How can a small helical protein grip a surface of strands and loops where hydrophobic side chains, exposed backbone and charges of both signs lie together? This is the problem posed by the target, a Rieske 2Fe-2S domain-containing protein from Xanthobacter.

Target sequence: MRVKLCDLADLKEGTMLPVGIGYTLVLAVWPQGGAPRALQGLCPHAGELLIDARFDGRTITCRAHDWAFDAMTGTCTVGGVCTLVEYPSQIQEGEMFVDIEGVRPNDLRR

Starting minibinder, 77 residues: SEEIMELAYEKAKEVADKVDDLTIDDVDSLADEVLEQLREEFGIEDDYELRRYVKIFVYQIYHKRYLKKKKLKKKKQ

Modelled complex:
């Protein structure tokens, strides 16, 4: 089941927007030079919420232990070996939608 | 349980309603207050998972208010 993630007008190229959906957090991310996408909002290292993470248009950095992730691939670039999961997403009439069912966020603790 | 989550969300609304200008920096401290009240009022012990859900609920309330303020700014432009 897909749900509304955000209005695209609230998301600019080079920015991200954390959104709480049910019992999880989803990042609406528009990497510089890329397209909007939906990534898990839990840092896989220690399960920290990425609500206040730094984003420079390419790299998402968790504030807890400075693990960093490439927003174009989800791949951890500083820290360890892991990825931010991407959720299926769609844009329709200026709104971004996401489907979080059946996709489990990565969590190195469990 | 679903009952605990409903209580947690309602408490998050109650605690956040006391803050006039809710910011992203308030999320952790308000989550702590919600967890304390859940323990004191309902005997619900916190754990890492409940703390995470409470933080998400506080953030959802913050974000809804933020978007509402942003829409008001658009109308003034």
């Amino acid at each position: 089941m897909r749900v509304k993630l955000c209005d695209l007008a609230d998301l600019k190229e080079g920015t991200m927007l954390p959104v709480g959906i049910g019992y999880t957090l989803v990042l609406a991310v528009w990497p510089q030079g890329g397209a909007p996408r939906a990534l898990q909002g839990l840092c896989p290292h220690a399960g920290e919420l990425l609500i206040d993470a730094r984003f420079d248009g390419r790299t998402i950095t968790c504030r807890a232990h400075d693990w960093a992730f490439d927003a174009m691939t989800g791949t951890c670039t500083v820290g360890g070996v892991c990825t931010l999961v991407e959720y299926p997403s769609q844009i329709q009439e200026g709104e971004m939608f996401v489907d979080i069912e059946g996709v489990r966020p990565n969590d190195l603790r469990r | 349980s679903e009952e605990i989550m409903e209580l947690a969300y309602e408490k998050a609304k109650e605690v956040a309603d006391k803050v006039d200008d809710l910011t992203i920096d308030d999320v952790d401290s308000l989550a702590d207050e919600v967890l304390e009240q859940l323990r004191e009022e309902f005997g619900i012990e916190d754990d890492y998972e409940l703390r995470r859900y409470v933080k998400i609920f506080v953030y959802q309330i913050y974000h809804k208010r933020y978007l509402k303020k942003k829409k008001l700014k658009k109308k003034k432009q």

The binder meets the target mainly through its third helix, where the changes lie unless noted otherwise. All structures and shifts in binding described here are computed predictions, not observations.

What does arginine in place of Gln60 do?

Prediction: It is expected to enhance affinity, and is carried forward. Glutamine hydrogen-bonds to the target backbone at Gly20 and Gly22; arginine keeps the Gly22 bond and still rests against Gly20. Elsewhere, binder Tyr48 loses a backbone hydrogen bond, while binder Arg52 no longer sits near target Arg109. Less repulsion between these arginines may explain the gain.

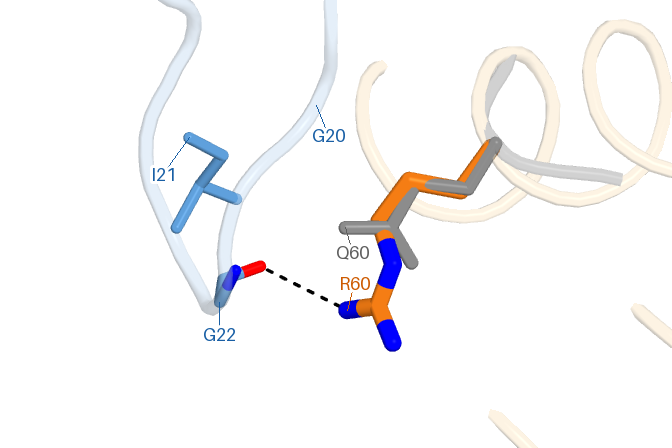
Arginine in place of Gln60 near target Gly20 and Gly22, with the old side chain gray, the new one orange and target residues blue. These views use one predicted model apiece and draw its polar contacts as dashes; the text counts only contacts that most of the models share.

What about arginine in place of Lys55 with leucine in place of Phe57?

Prediction: The pair is expected to reduce affinity. Position 55 now only grazes target Leu49, and position 57 loses its contact with target Tyr23. Either loss of packing could be responsible.

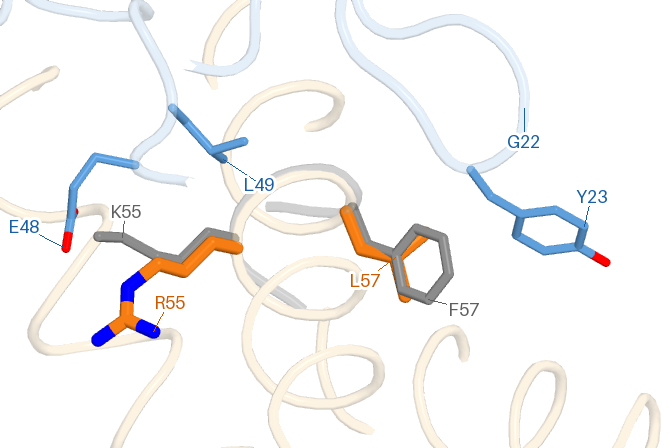
Arginine in place of Lys55 and leucine in place of Phe57, with target Tyr23 and Leu49.

How does the binder fare with histidine in place of Tyr48, tyrosine in place of Arg52 and alanine in place of Arg60?

Prediction: This design is far inferior by the score. Position 48 has no lasting contact either way, and position 52 still meets target Leu42 and Leu49. The clearest loss, and a plausible cause, is that alanine gives up the contacts with target Gly20 and Gly22.

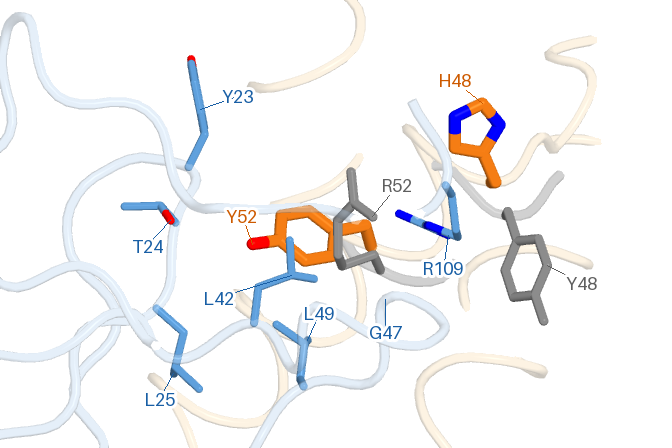
Tyrosine in place of Arg52 and histidine in place of Tyr48, with target Leu42, Leu49 and Arg109.

What follows from methionine in place of Arg52 and tryptophan in place of Ile56?

Prediction: The changes are predicted to destabilize the complex greatly. The original residues lie against target Thr24, Leu42 and Leu49, but the new design cannot be placed reliably. Tryptophan may be too bulky here, though neither change is tested alone.

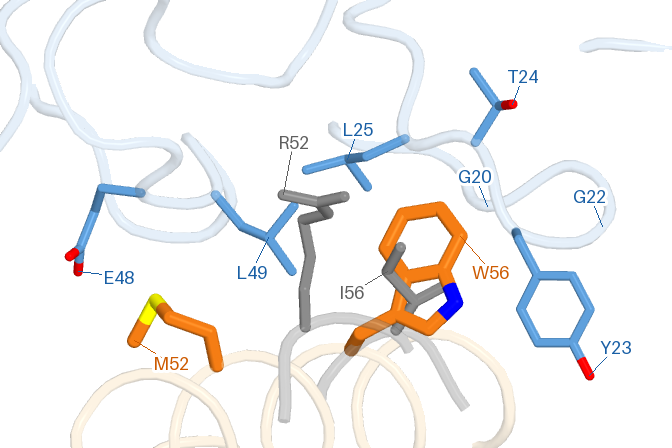
Tryptophan in place of Ile56 and methionine in place of Arg52, with target Tyr23, Thr24 and Leu49.

What does aspartate in place of Glu49 do?

Prediction: It is predicted to be tolerated, with no clear gain, and is not kept. Glutamate has no steady partner, whereas aspartate forms a salt bridge with target Arg110. Binder Arg52 pairs with target Asp107 but also approaches that same arginine, so attraction and repulsion may offset each other.

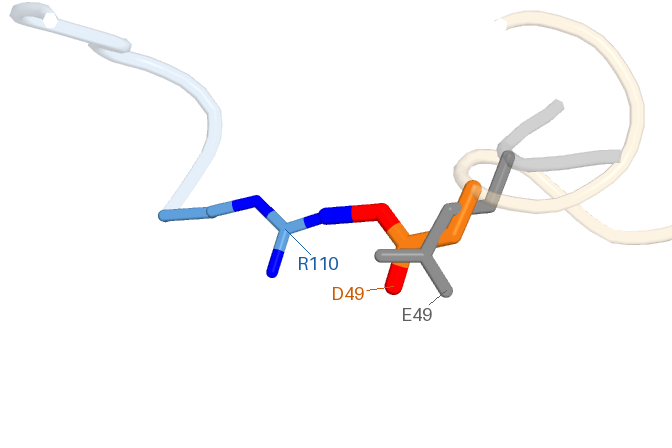
Aspartate in place of Glu49, with target Arg110.

What happens with lysine in place of Tyr59 and tyrosine in place of Arg60?

Prediction: Affinity is expected to fall sharply. The binder docks differently, with position 59 trading its contacts with target Pro18, Leu25 and Ile51 for a salt bridge to target Glu48. Although the new Tyr60 packs broadly, this apparently cannot replace the ring at 59.

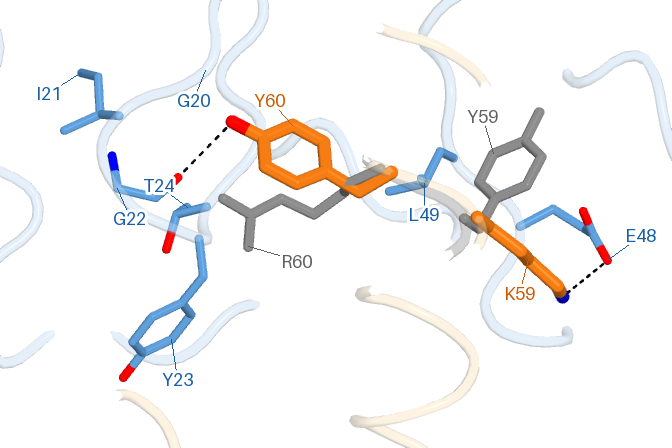
Tyrosine in place of Arg60 and lysine in place of Tyr59 near target Gly20, Tyr23 and Glu48, with the old binder laid onto the new pose.

What about phenylalanine in place of Met5 in the first helix, with leucine in place of both Tyr53 and Arg60?

Prediction: The combination is predicted to be damaging. Positions 5 and 53 still touch target Tyr23, but the leucine side chain at 60 cannot hydrogen-bond to target Gly22. Binder Lys70 also loses its salt bridge to target Asp10. Both polar losses may contribute.

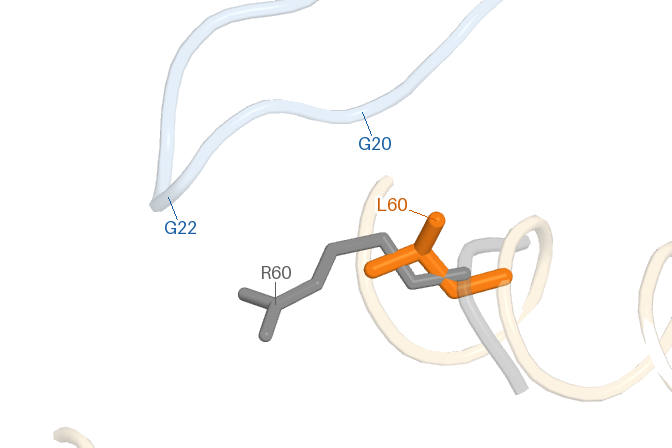
Leucine in place of Arg60, with target Gly20 and Gly22.

How do lysine in place of Tyr48, glutamine in place of Arg52 and arginine in place of His63 compare?

Prediction: The design is about level by the score, and is not kept. Lys48 merely brushes target Arg109, position 52 retains target Leu42 and Leu49, and position 63 retains target Leu17. Largely preserved packing fits the result.

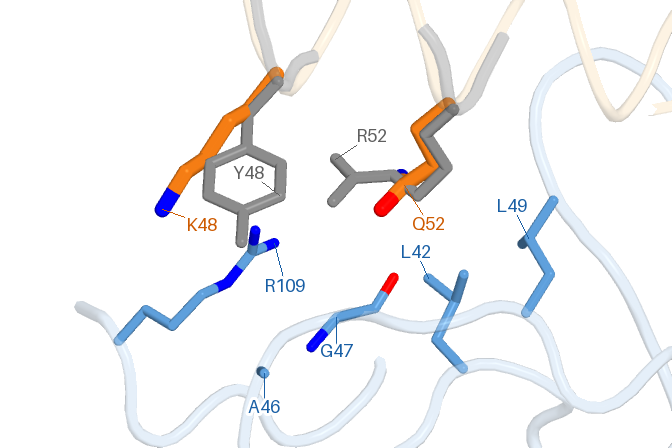
Glutamine in place of Arg52 and lysine in place of Tyr48, with target Leu42, Leu49 and Arg109.

What comes of combining aspartate in place of Glu49, arginine in place of Lys55 and phenylalanine in place of Tyr59?

Prediction: Together they are predicted to stabilize the complex, and all three are carried forward. Asp49 gains a salt bridge to target Arg110, and position 55 moves from packing against target Leu49 to pairing with target Glu48. Phe59 lacks tyrosine's hydrogen bond to target Pro18, but keeps its packing and extends it to target Val19 and Gly20. Since aspartate alone makes little difference, the gain probably needs at least one of the other changes.

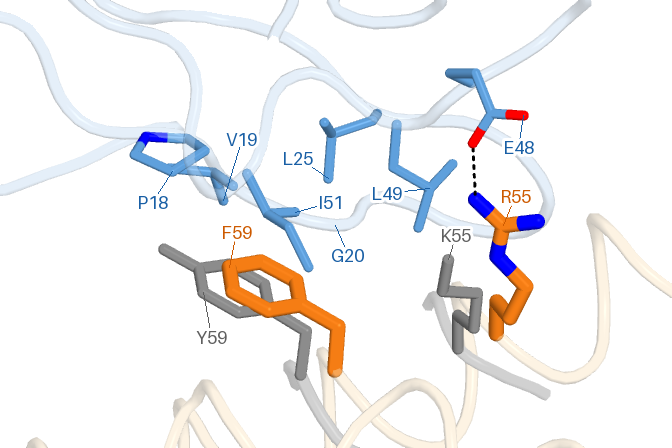
Phenylalanine in place of Tyr59 and arginine in place of Lys55, with target Pro18, Leu25, Glu48 and Ile51.

What about lysine in place of Ile24 in the second helix, alanine in place of Lys70 and proline in place of Lys75?

Prediction: By the score, this is inferior to the best design so far. Position 24 nearly loses touch with target Ile51, and the salt bridge from position 70 to target Asp10 disappears. Position 75 has no steady contact either way, though proline could disturb the helix end.

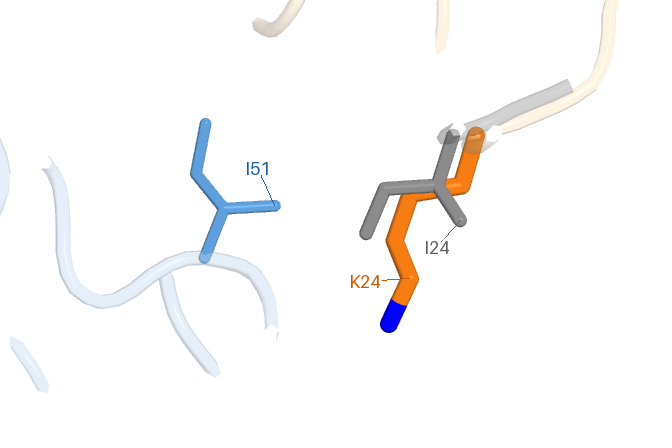
Lysine in place of Ile24, with target Ile51.

What if lysine in place of Ile24 comes with isoleucine in place of Arg52?

Prediction: This pair is predicted to be advantageous, and both changes are kept. Here Lys24 preserves the packing against target Ile51. Ile52 still meets target Leu42, shedding both arginine's salt bridge to target Asp107 and its closeness to target Arg110. A neutral side chain may suit this spot better, although its effect is not isolated.

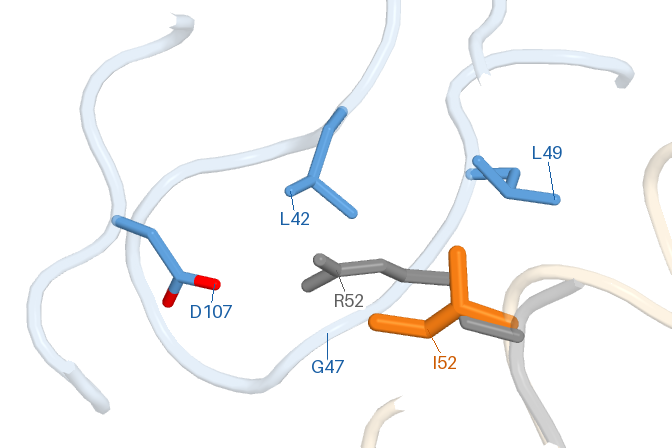
Isoleucine in place of Arg52, with target Leu42 and Asp107.

What does glutamate in place of Tyr9, in the first helix, do?

Prediction: Affinity is expected to stay about the same, and the change is not kept. Neither side chain holds a contact with the target.

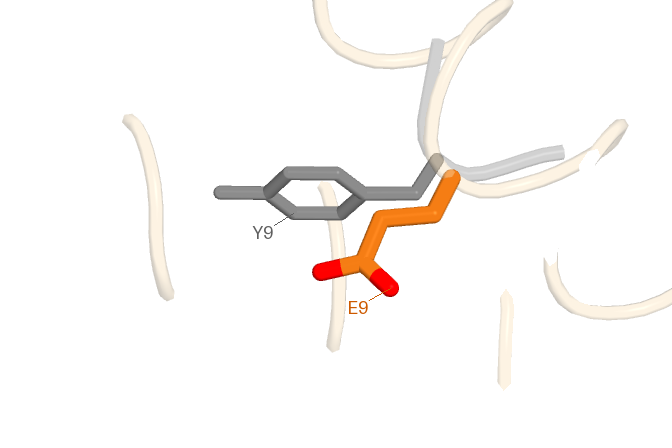
Glutamate in place of Tyr9, with no target residue close enough to draw.

How about phenylalanine in place of Tyr48 and alanine in place of Ile56?

Prediction: They are predicted to be severely damaging. In the best design so far, Tyr48 hydrogen-bonds to target Asp107 and the backbone of target Gly47, while Ile56 lies against target Tyr23, Thr24 and Leu49. The new design has no dependable binding geometry; the missing hydroxyl, the smaller side chain at 56, or both could be responsible.

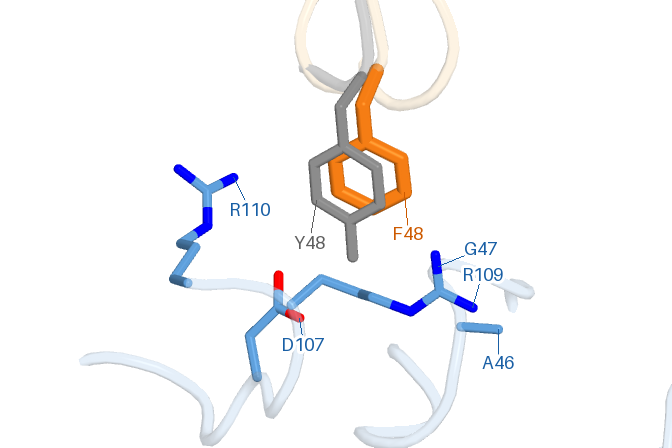
Phenylalanine in place of Tyr48 near target Gly47, Asp107 and Arg109, with the variant laid onto the earlier design's pose.

What follows from arginine in place of Glu36, in the second helix?

Prediction: The charge reversal is predicted to be tolerated without clear benefit, and is set aside. This position has no steady target partner before or after.

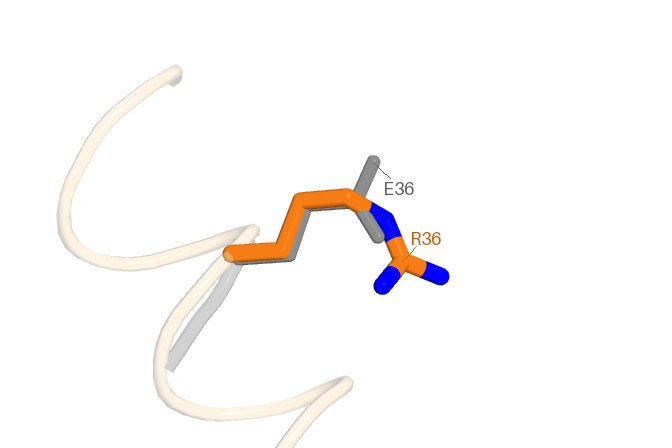
Arginine in place of Glu36, with no target residue near enough to show.

What happens with glutamate in place of Lys68?

Prediction: The complex is predicted to be about as stable as before, and lysine stays. Neither residue engages the target consistently, which probably explains the indifference.

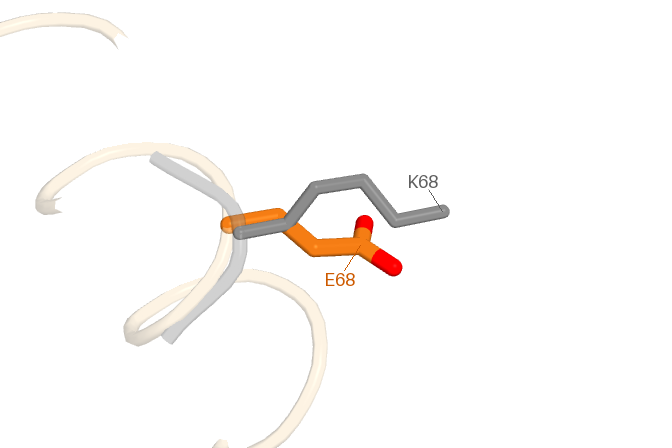
Glutamate in place of Lys68, with no target residue within drawing range.

What does phenylalanine in place of both Ile52 and Lys70 do?

Prediction: It is expected to reduce affinity greatly. The changes enlarge the residue facing target Leu42 and remove the charge that pairs with target Asp10. No trustworthy arrangement of the complex emerges, so the contacts cannot settle the cause.

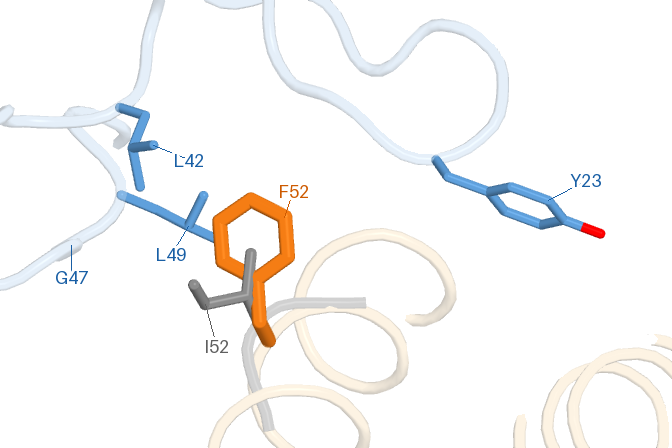
Phenylalanine in place of Ile52, with target Leu42 and Leu49.

The best design overall carries Lys24, Asp49, Ile52, Arg55, Phe59 and Arg60. It is far superior to the start by the score, and its interface is predicted with confidence.

Final sequence: SEEIMELAYEKAKEVADKVDDLTKDDVDSLADEVLEQLREEFGIEDDYDLRIYVRIFVFRIYHKRYLKKKKLKKKKQ

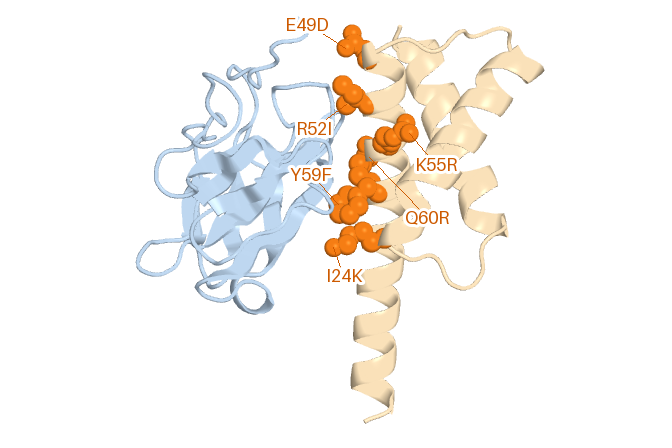
The final complex, with the target pale blue, the binder pale orange and side chains that differ from the start as orange spheres.

The predictions favor a hydrophobic face on the binder's third helix: an aromatic ring at 59 against target Pro18, Val19, Leu25 and Ile51, isoleucine at 56 against target Tyr23, Thr24 and Leu49, and a moderately sized neutral residue at 52 against target Leu42. Binder Met5, Tyr53 and Phe57 gather around target Tyr23.

Around this face, they favor polar partners: Arg60 for the backbone of target Gly22, Tyr48 for target Gly47 and Asp107, and Lys70 for target Asp10. Asp49 pairs with target Arg110, though it brings no clear gain alone, and the Arg55 salt bridge does not persist in the final model. The changes tried at 9, 36 and 68 matter little.

The predictions argue against aromatic residues at 52, alanine or tryptophan at 56, losing the rings at 57 and 59, and removing the positive side chains at 60 and 70. These cautions come from combined changes, so each position's share remains uncertain.